User: The target is the DNA repair protein RecO from Verrucomicrobiota, possibly just one domain of it: METTNAILLRKRKLSDTSLIISWCTDSLGTIETVAKGARRPKSAFAGKLDLFFEVEIQLKRSRKSSLHTLTEAVLRNPFGGIRENYLRTLTASYFVELIEISTAPEHPVPELFHLLQRAFGFLDAHDADRRAVRHFESELARLAGVHDTAMLKSDPAAALGALFGRLPRGRAELLKALV

The starting binder is an antibody Fv: VH: QVQLVQSGAEVKKPGSSVKVSCKASGGSLSEQTLSWVRQAPGQGLEWMGWIYPSQGAPNYAQKFQGRVIITADESSNTAYMELNSLKSEDTAVYYCAKREDDYSGYKRRNYLSGFNIWGQGTMVTVSS VL: DIVLTQTPLSLPVSLGDQASISCRSSQSLKSPLGFIFLHWYLQKPGQSPKLLIYKVSIRFSGVPDRFSGSGSGTDFTLKISRVEAEDLGVYFCSQLGANLPITFGAGTKLELK

Here is the predicted structure of the unmutated complex.
């Protein structure tokens, strides 16, 4: 049994009763868990598992696979302000995609969790803008090991694209919509 | 499946330039990097640089900085590599190559394949 | 630049043999975010390279399970459990560290005795 703070990145159907949840965690890296029975009307997980939620989770590791079992969830912060604005939601989704392209599964990087936590805290309270996007990109590139400080300041997205071979598909449309 | 088709072989004199094209079909170049890699006869592979077409900013290996120009035209879905001031040691097969991500059902996305899509190669011969 | 040293440069085999190819990096390839971008390619005469293994140990789609990759840090190995005729050619390792450029090993020629 392991416990960690986590942010919900994605949820997907596994079956009529269960979900697969992708998490960014402060101590276990990025992980996936099955939430058994989470789709049932009387689920113990009701109200605790949605995109961008910060949740304290307990899980049981699988010995056979990279898909673990979610055993408990305690909602810590829903970041409800993100859902009140379409551009905040798009920006949060973009940050999630950046995390997904830049991380190895189950590799702990607490600083990455804290970056995402701060970014969602900002989007909870403020409208997204291009400056916030560029800042997140710059901090992510630094955490990925980019040493060129001029590139980090002027074009952090190019640094990320060079390192990981792509950027999330929605970036161009997001930037057009942001002022 | 994305395919990359390159322009035909070229014979060039020292001091001249060559421009090799790489046209994509079955998918867009715009949202992923495309690299140029060369291979001298009987030698290994050498990365020259890449471009991220939607960002428009190429990045070059230091050895080629100042001699290579990598561009892309999104409307024709074609990338280009121009190498200037050719020398006999630039005789090589020039490849374009890119990554195409592999997605699996219940597994987390796998964003980081190596070069899984290659052009057929373009032989450039530099001789007097 | 990161240098990749492959051994052996030539590996004569009989069909059905096990083959093992080494790639050593001049510095650690482990990124701060936990990726190791070490890949293996096969190039047959007159053909473009083909991706076999990416991120040390992951077989690319359609690659037979007789191919396996392993390693960490600076030392990496490609193994072929039972060599078939279609496996003959030159094998390259390749890396992308946190910074450019991308580099390749010099290659290992897998050939019949």

Where do they meet?

Model: The light chain's CDR-L1 lies against the target's Ser102 to Val109 stretch and Leu143 to Gly145. The heavy chain and CDR-L3 cover a helix and the following loop, from Gly161 to Leu167. Binder residues carry H: or L: and are numbered sequentially along each chain; target residues have no prefix. All structures and binding effects here come from evaluating modelled interfaces, not from measurement.

User: What does L:G34S do?

Model: Predicted binding is reduced relative to the starting design, which remains the incumbent, the best so far. L:Gly34 in CDR-L1 only grazes Ala104 and His107. The serine mutant cannot be placed reliably, so its contacts are unknown.

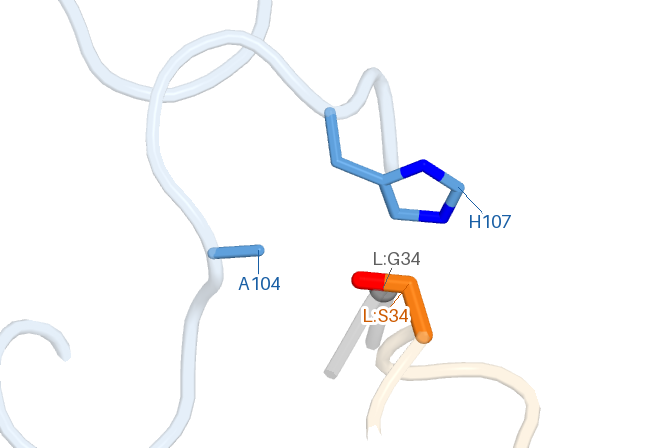
L:G34S near Ala104 and His107, with the old side chain gray, the new one orange and target residues blue. Only one of the repeated predictions is pictured each time, with dashes for its possible hydrogen bonds; some don't hold up in repeat predictions, and the text doesn't count them.

User: And L:G34F?

Model: This mutant is also a poorer predicted binder, with no trustworthy pose. Since a small polar side chain and a large aromatic one both fare worse, the loop may need glycine's backbone freedom or its lack of bulk.

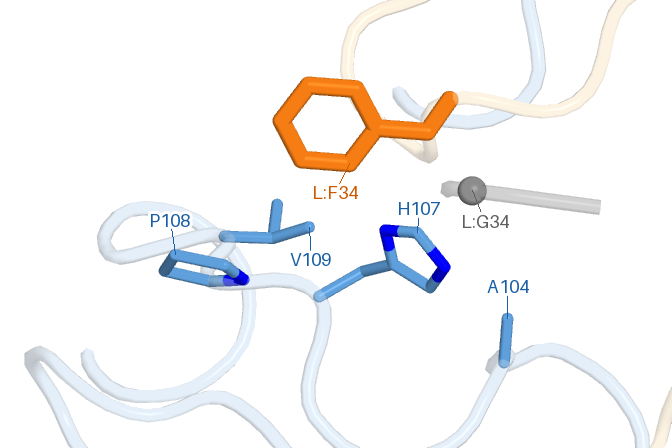
L:G34F with Ala104, His107, Pro108 and Val109.

User: How about H:R99N, L:S31V and L:L33S together?

Model: Computed binding goes down, and the binding mode becomes uncertain. In the incumbent, H:Arg99 rests on Gly165 and L:Ser31 brushes His107. L:Leu33 nestles among Ser102, Val109, Leu143 and Ala144, with a backbone hydrogen bond to Ala104. Serine would fill that largely nonpolar spot poorly, though any of the mutations could be responsible.

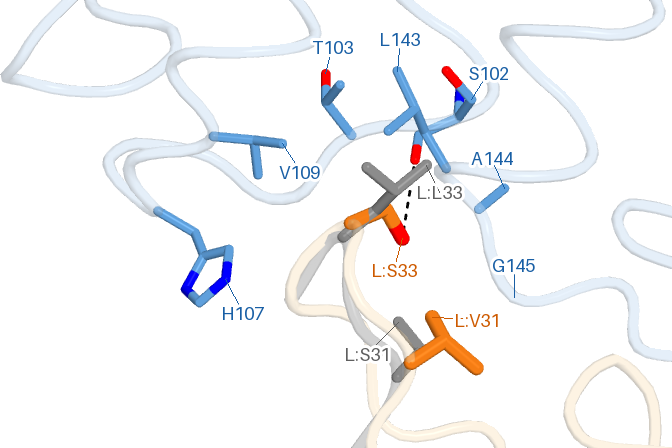
L:L33S and L:S31V with Ser102, His107, Val109, Leu143 and Ala144.

User: What about H:R99D, H:Y106G and L:F35H?

Model: The combination is predicted to diminish binding. It reverses the charge beside Gly165, removes the side chain of H:Tyr106, whose backbone bonds to Arg12, and alters the ring lying against Ser102, Thr103, Ala104 and Phe164. Without a dependable model of the mutant complex, these effects cannot be separated.

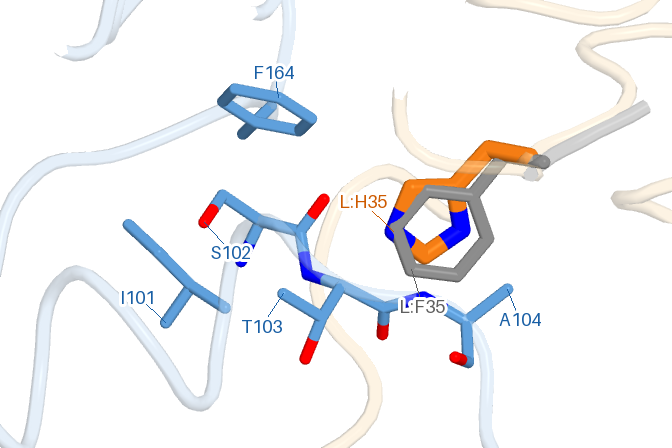
L:F35H with Ile101, Ser102, Thr103, Ala104 and Phe164.

User: And H:Y103Q, L:L33Q and L:A98Q?

Model: Predicted binding is reduced, again without a clear pose. H:Tyr103 normally hydrogen-bonds to Arg166, and L:Ala98 sits against Gly145. This is another polar replacement for L:Leu33, which suggests its hydrophobic packing matters, but neither mutant isolates it.

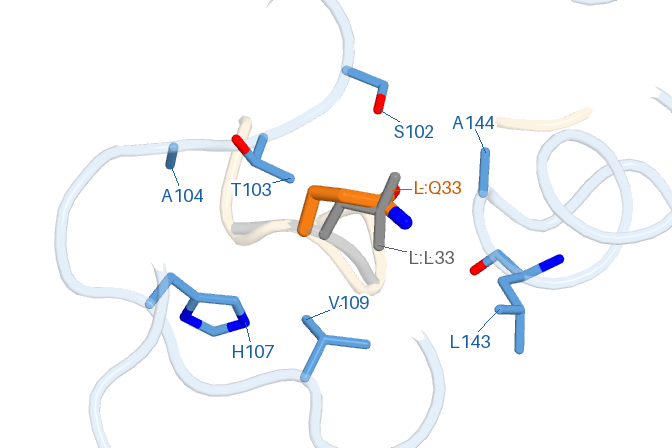
L:L33Q with Ser102, Ala104, Val109, Leu143 and Ala144.

User: What happens with H:R108L?

Model: Predicted binding is essentially unchanged, and the incumbent stays. The CDR-H3 arginine hydrogen-bonds to Thr30 and Thr103, whereas leucine leans on Glu100. Either those bonds contribute little or the new packing offsets their loss.

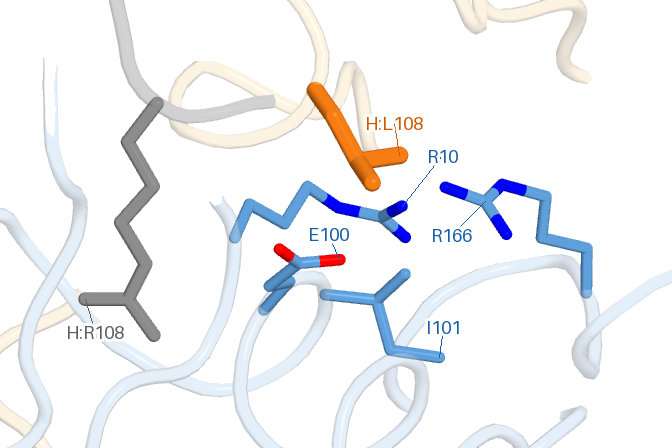
H:R108L with Arg10, Glu100, Ile101 and Arg166, the old binder overlaid on the new pose.

User: And H:S113P?

Model: It is a far better predicted binder and becomes the incumbent. Neither serine nor proline holds a lasting target contact, and L:Phe37 and L:Ala98 even lose theirs with Phe164 and Gly145. The contacts therefore do not explain the gain. Proline restricts the backbone, so it may hold CDR-H3 in a suitable shape.

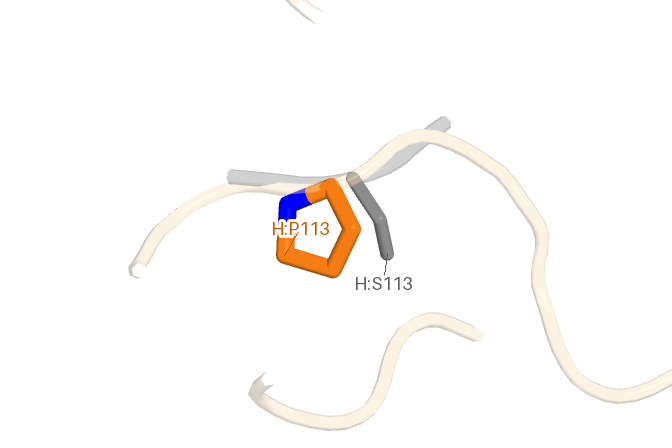
H:S113P, with no target residue near enough to draw.

User: What do H:Q55F, H:Y106R and L:I58N do on that background?

Model: Computed binding goes up, and all three carry forward. In CDR-H2, H:Gln55 touches Ala158 and Leu167; phenylalanine keeps those and adds Asp155 and Ala157. A broad ring plausibly suits this patch of small and hydrophobic side chains. The other two positions make no consistent contact before or after, but may still contribute. Elsewhere, H:Tyr103 gains a hydrogen bond to Arg169, while H:Thr33 and H:Tyr52 lose theirs to the backbones of Gly165 and Leu167.

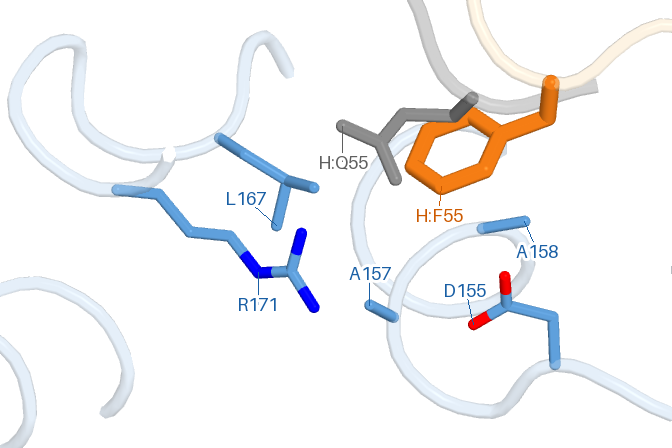
H:Q55F with Asp155, Ala157, Ala158, Leu167 and Arg171.

User: How does L:P32F fare?

Model: It is a poorer predicted binder than the incumbent. The CDR-L1 backbone still bonds to His107, but the side chain leaves Ala144 and Gly145 for Val109, Glu111 and Leu143. The H:Tyr103 bond to Arg169 also disappears. Proline's compact ring probably fits better here, and may shape the loop.

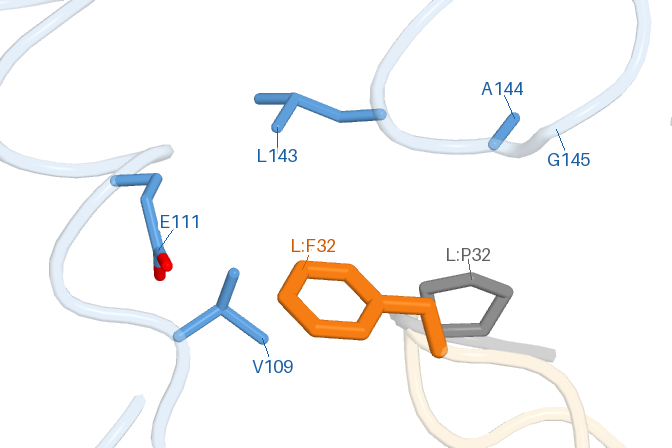
L:P32F with Val109, Glu111, Leu143, Ala144 and Gly145.

User: And H:A57D?

Model: Predicted binding stays about level, so the mutation is not kept. This CDR-H2 alanine has no persistent contact, and aspartate only just reaches Lys153. Such a glancing approach of opposite charges apparently offers little.

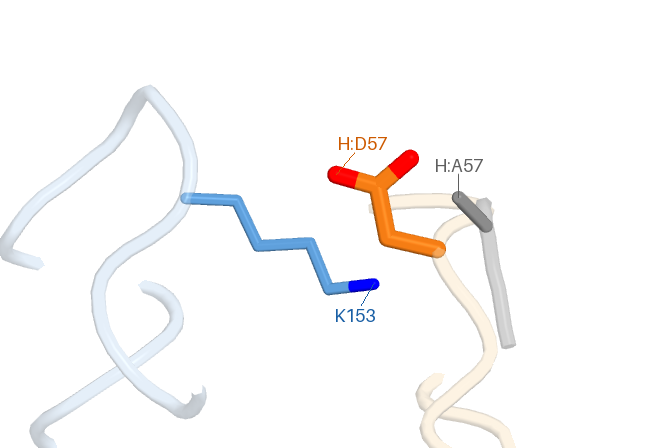
H:A57D with Lys153.

User: What about H:L112Y, L:F35N and L:A98G?

Model: Together they are predicted to boost binding, making a new incumbent. H:Leu112 in CDR-H3 lies on Phe164 and Gly165; tyrosine keeps Phe164, adds Ile101 and hydrogen-bonds to the Ile101 backbone. L:Asn35 trades phenylalanine's packing for a hydrogen bond to the Ser102 backbone. L:Gly98 skims Gly145, Val146, Thr149, Met151 and Leu163, where alanine by now has no stable contact. H:Tyr103 loses its Arg169 bond.

Satisfying the target's backbone with polar groups may help, as may letting CDR-L3 approach more closely, but the credit belongs to the set.

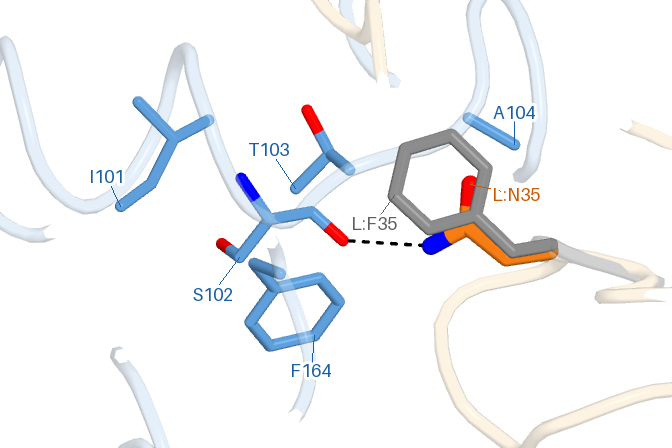
L:F35N with Ile101, Ser102, Thr103, Ala104 and Phe164.

User: And H:F55L with H:R106S?

Model: Computed binding goes down sharply, and both are dropped. Leucine keeps Ala157 and Ala158 but no longer reaches Asp155 or Leu167. H:Ser106 has no regular contact, where arginine sits near the like-charged Arg166. H:Tyr52 shifts from Ala158 and Ala162 to Leu167, H:Arg99 settles on Gly165, and H:Asn110 loses its bond to the Thr103 backbone. Reduced coverage by CDR-H2 is a plausible cause, though H:R106S may share the blame.

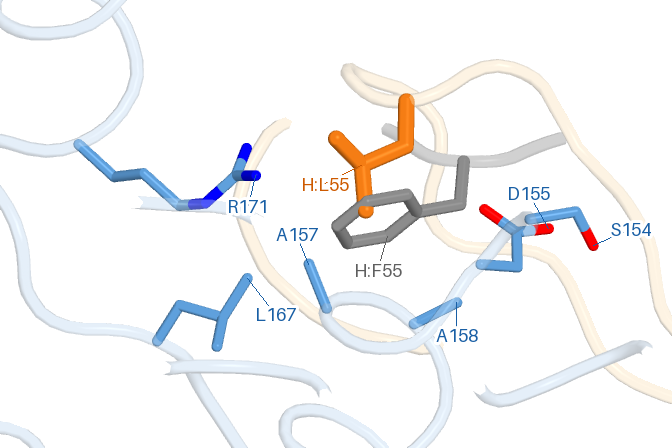
H:F55L with Asp155, Ala157, Ala158, Leu167 and Arg171.

User: What do H:E31D and L:P101T do?

Model: Predicted binding is improved, and this mutant takes over as incumbent. Neither position, in CDR-H1 and CDR-L3 respectively, touches the target consistently before or after. However, L:Gly98 gains a backbone-to-backbone hydrogen bond with His147, and L:Leu100 now meets Val146 and Ala159, while L:Asn99 leaves Thr149. Removing the proline may let CDR-L3 reseat itself, although neither mutation is tested alone.

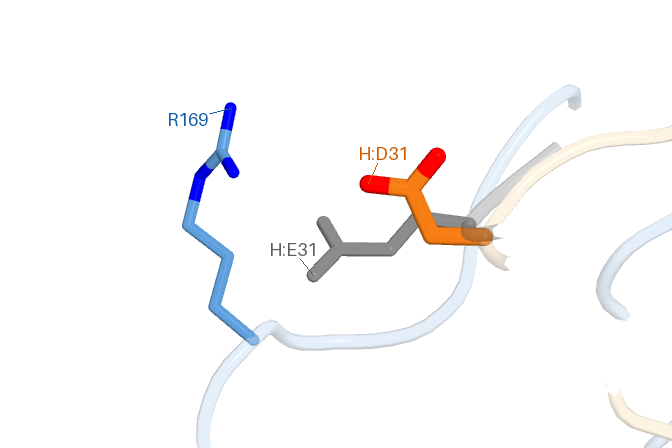
H:E31D with Arg169.

User: How about H:T33S?

Model: This mutation is predicted to diminish binding, so threonine stays. H:Thr33 in CDR-H1 presses against Ala162, whereas serine makes only faint contact with Ala162 and Gly165. H:Tyr52 also loses Ala158, although H:Arg99 gains a bond to the Leu163 backbone. Threonine's methyl group seems to provide a snug fit against this helix.

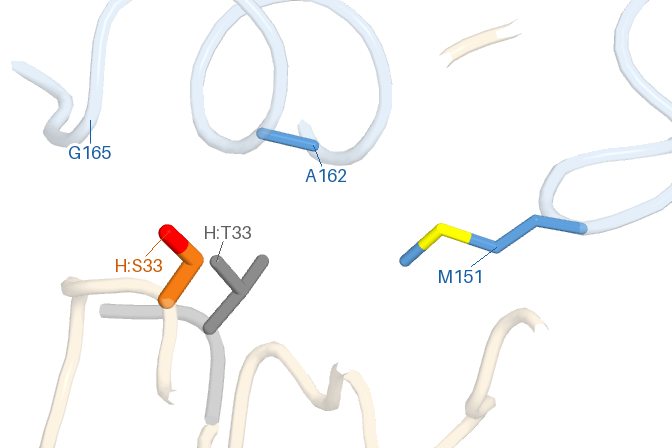
H:T33S with Met151, Ala162 and Gly165.

User: And H:F55L with H:E100D and H:D102Y?

Model: The mutant is a poorer predicted binder and is set aside. Leucine again gives up Asp155 and Leu167, and H:Tyr52 again loses Ala158, while H:Arg99 picks up the Leu163 backbone. The two CDR-H3 positions have no sustained contact in either form. The same losses with different companion mutations strengthen the case for phenylalanine without proving it.

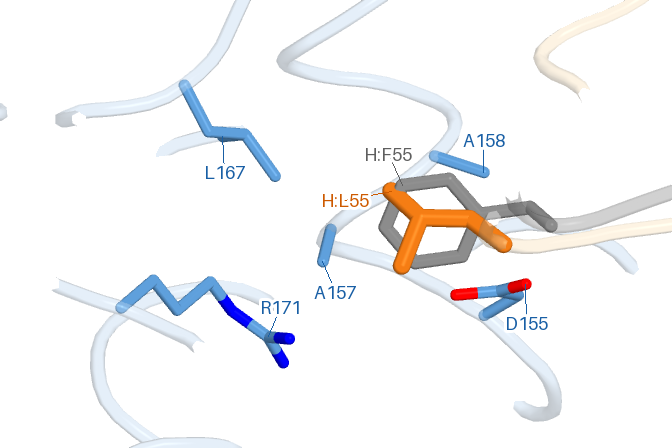
H:F55L with Asp155, Ala157, Ala158, Leu167 and Arg171.

User: Which design is best overall?

Model: It carries H:E31D, H:Q55F, H:Y106R, H:L112Y, H:S113P, L:F35N, L:I58N, L:A98G and L:P101T. It is a far better predicted binder than the start, and its interface is modelled with confidence.

Its sequence is: VH: QVQLVQSGAEVKKPGSSVKVSCKASGGSLSDQTLSWVRQAPGQGLEWMGWIYPSFGAPNYAQKFQGRVIITADESSNTAYMELNSLKSEDTAVYYCAKREDDYSGRKRRNYYPGFNIWGQGTMVTVSS VL: DIVLTQTPLSLPVSLGDQASISCRSSQSLKSPLGNIFLHWYLQKPGQSPKLLIYKVSNRFSGVPDRFSGSGSGTDFTLKISRVEAEDLGVYFCSQLGGNLTITFGAGTKLELK

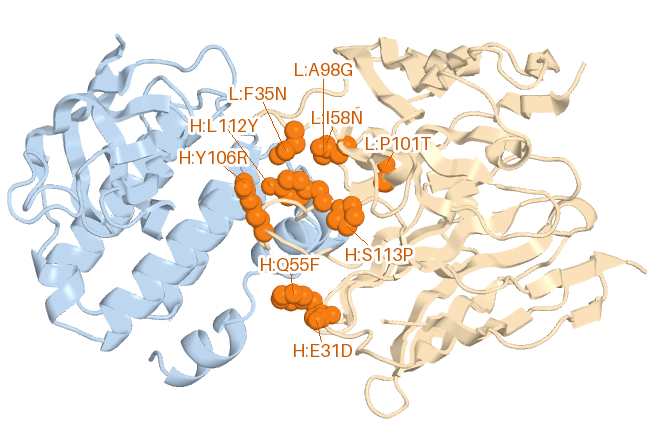
The whole final complex, with the target pale blue, the binder pale orange and side chains that differ from the start as orange spheres.

User: So what does this target want from a binder?

Model: The predictions favor close, largely nonpolar packing along Ala157 to Phe164: aromatic rings at H:Trp50, H:Tyr52, H:Phe55, H:Tyr112 and L:Phe37, threonine at H:Thr33, and leucines at L:Leu96 and L:Leu100. Around Val109, Leu143 and Ala144, they favor compact L:Pro32 and hydrophobic L:Leu33, followed by L:Gly34.

Polar partners complete the best model. H:Asp101 forms a salt bridge with Arg166, H:Tyr103 bonds to Arg169, and H:Gln32, H:Arg99, L:Asn35 and L:Gly98 bond to the target's backbone. Loop shape also appears to count, since H:Pro113 brings a large predicted gain with no direct contact.

The predictions argue against replacing L:Gly34, enlarging L:Pro32 or trimming H:Thr33. Less certainly, because other mutations accompany those changes, they argue against making L:Leu33 polar, replacing H:Arg99 or shrinking H:Phe55.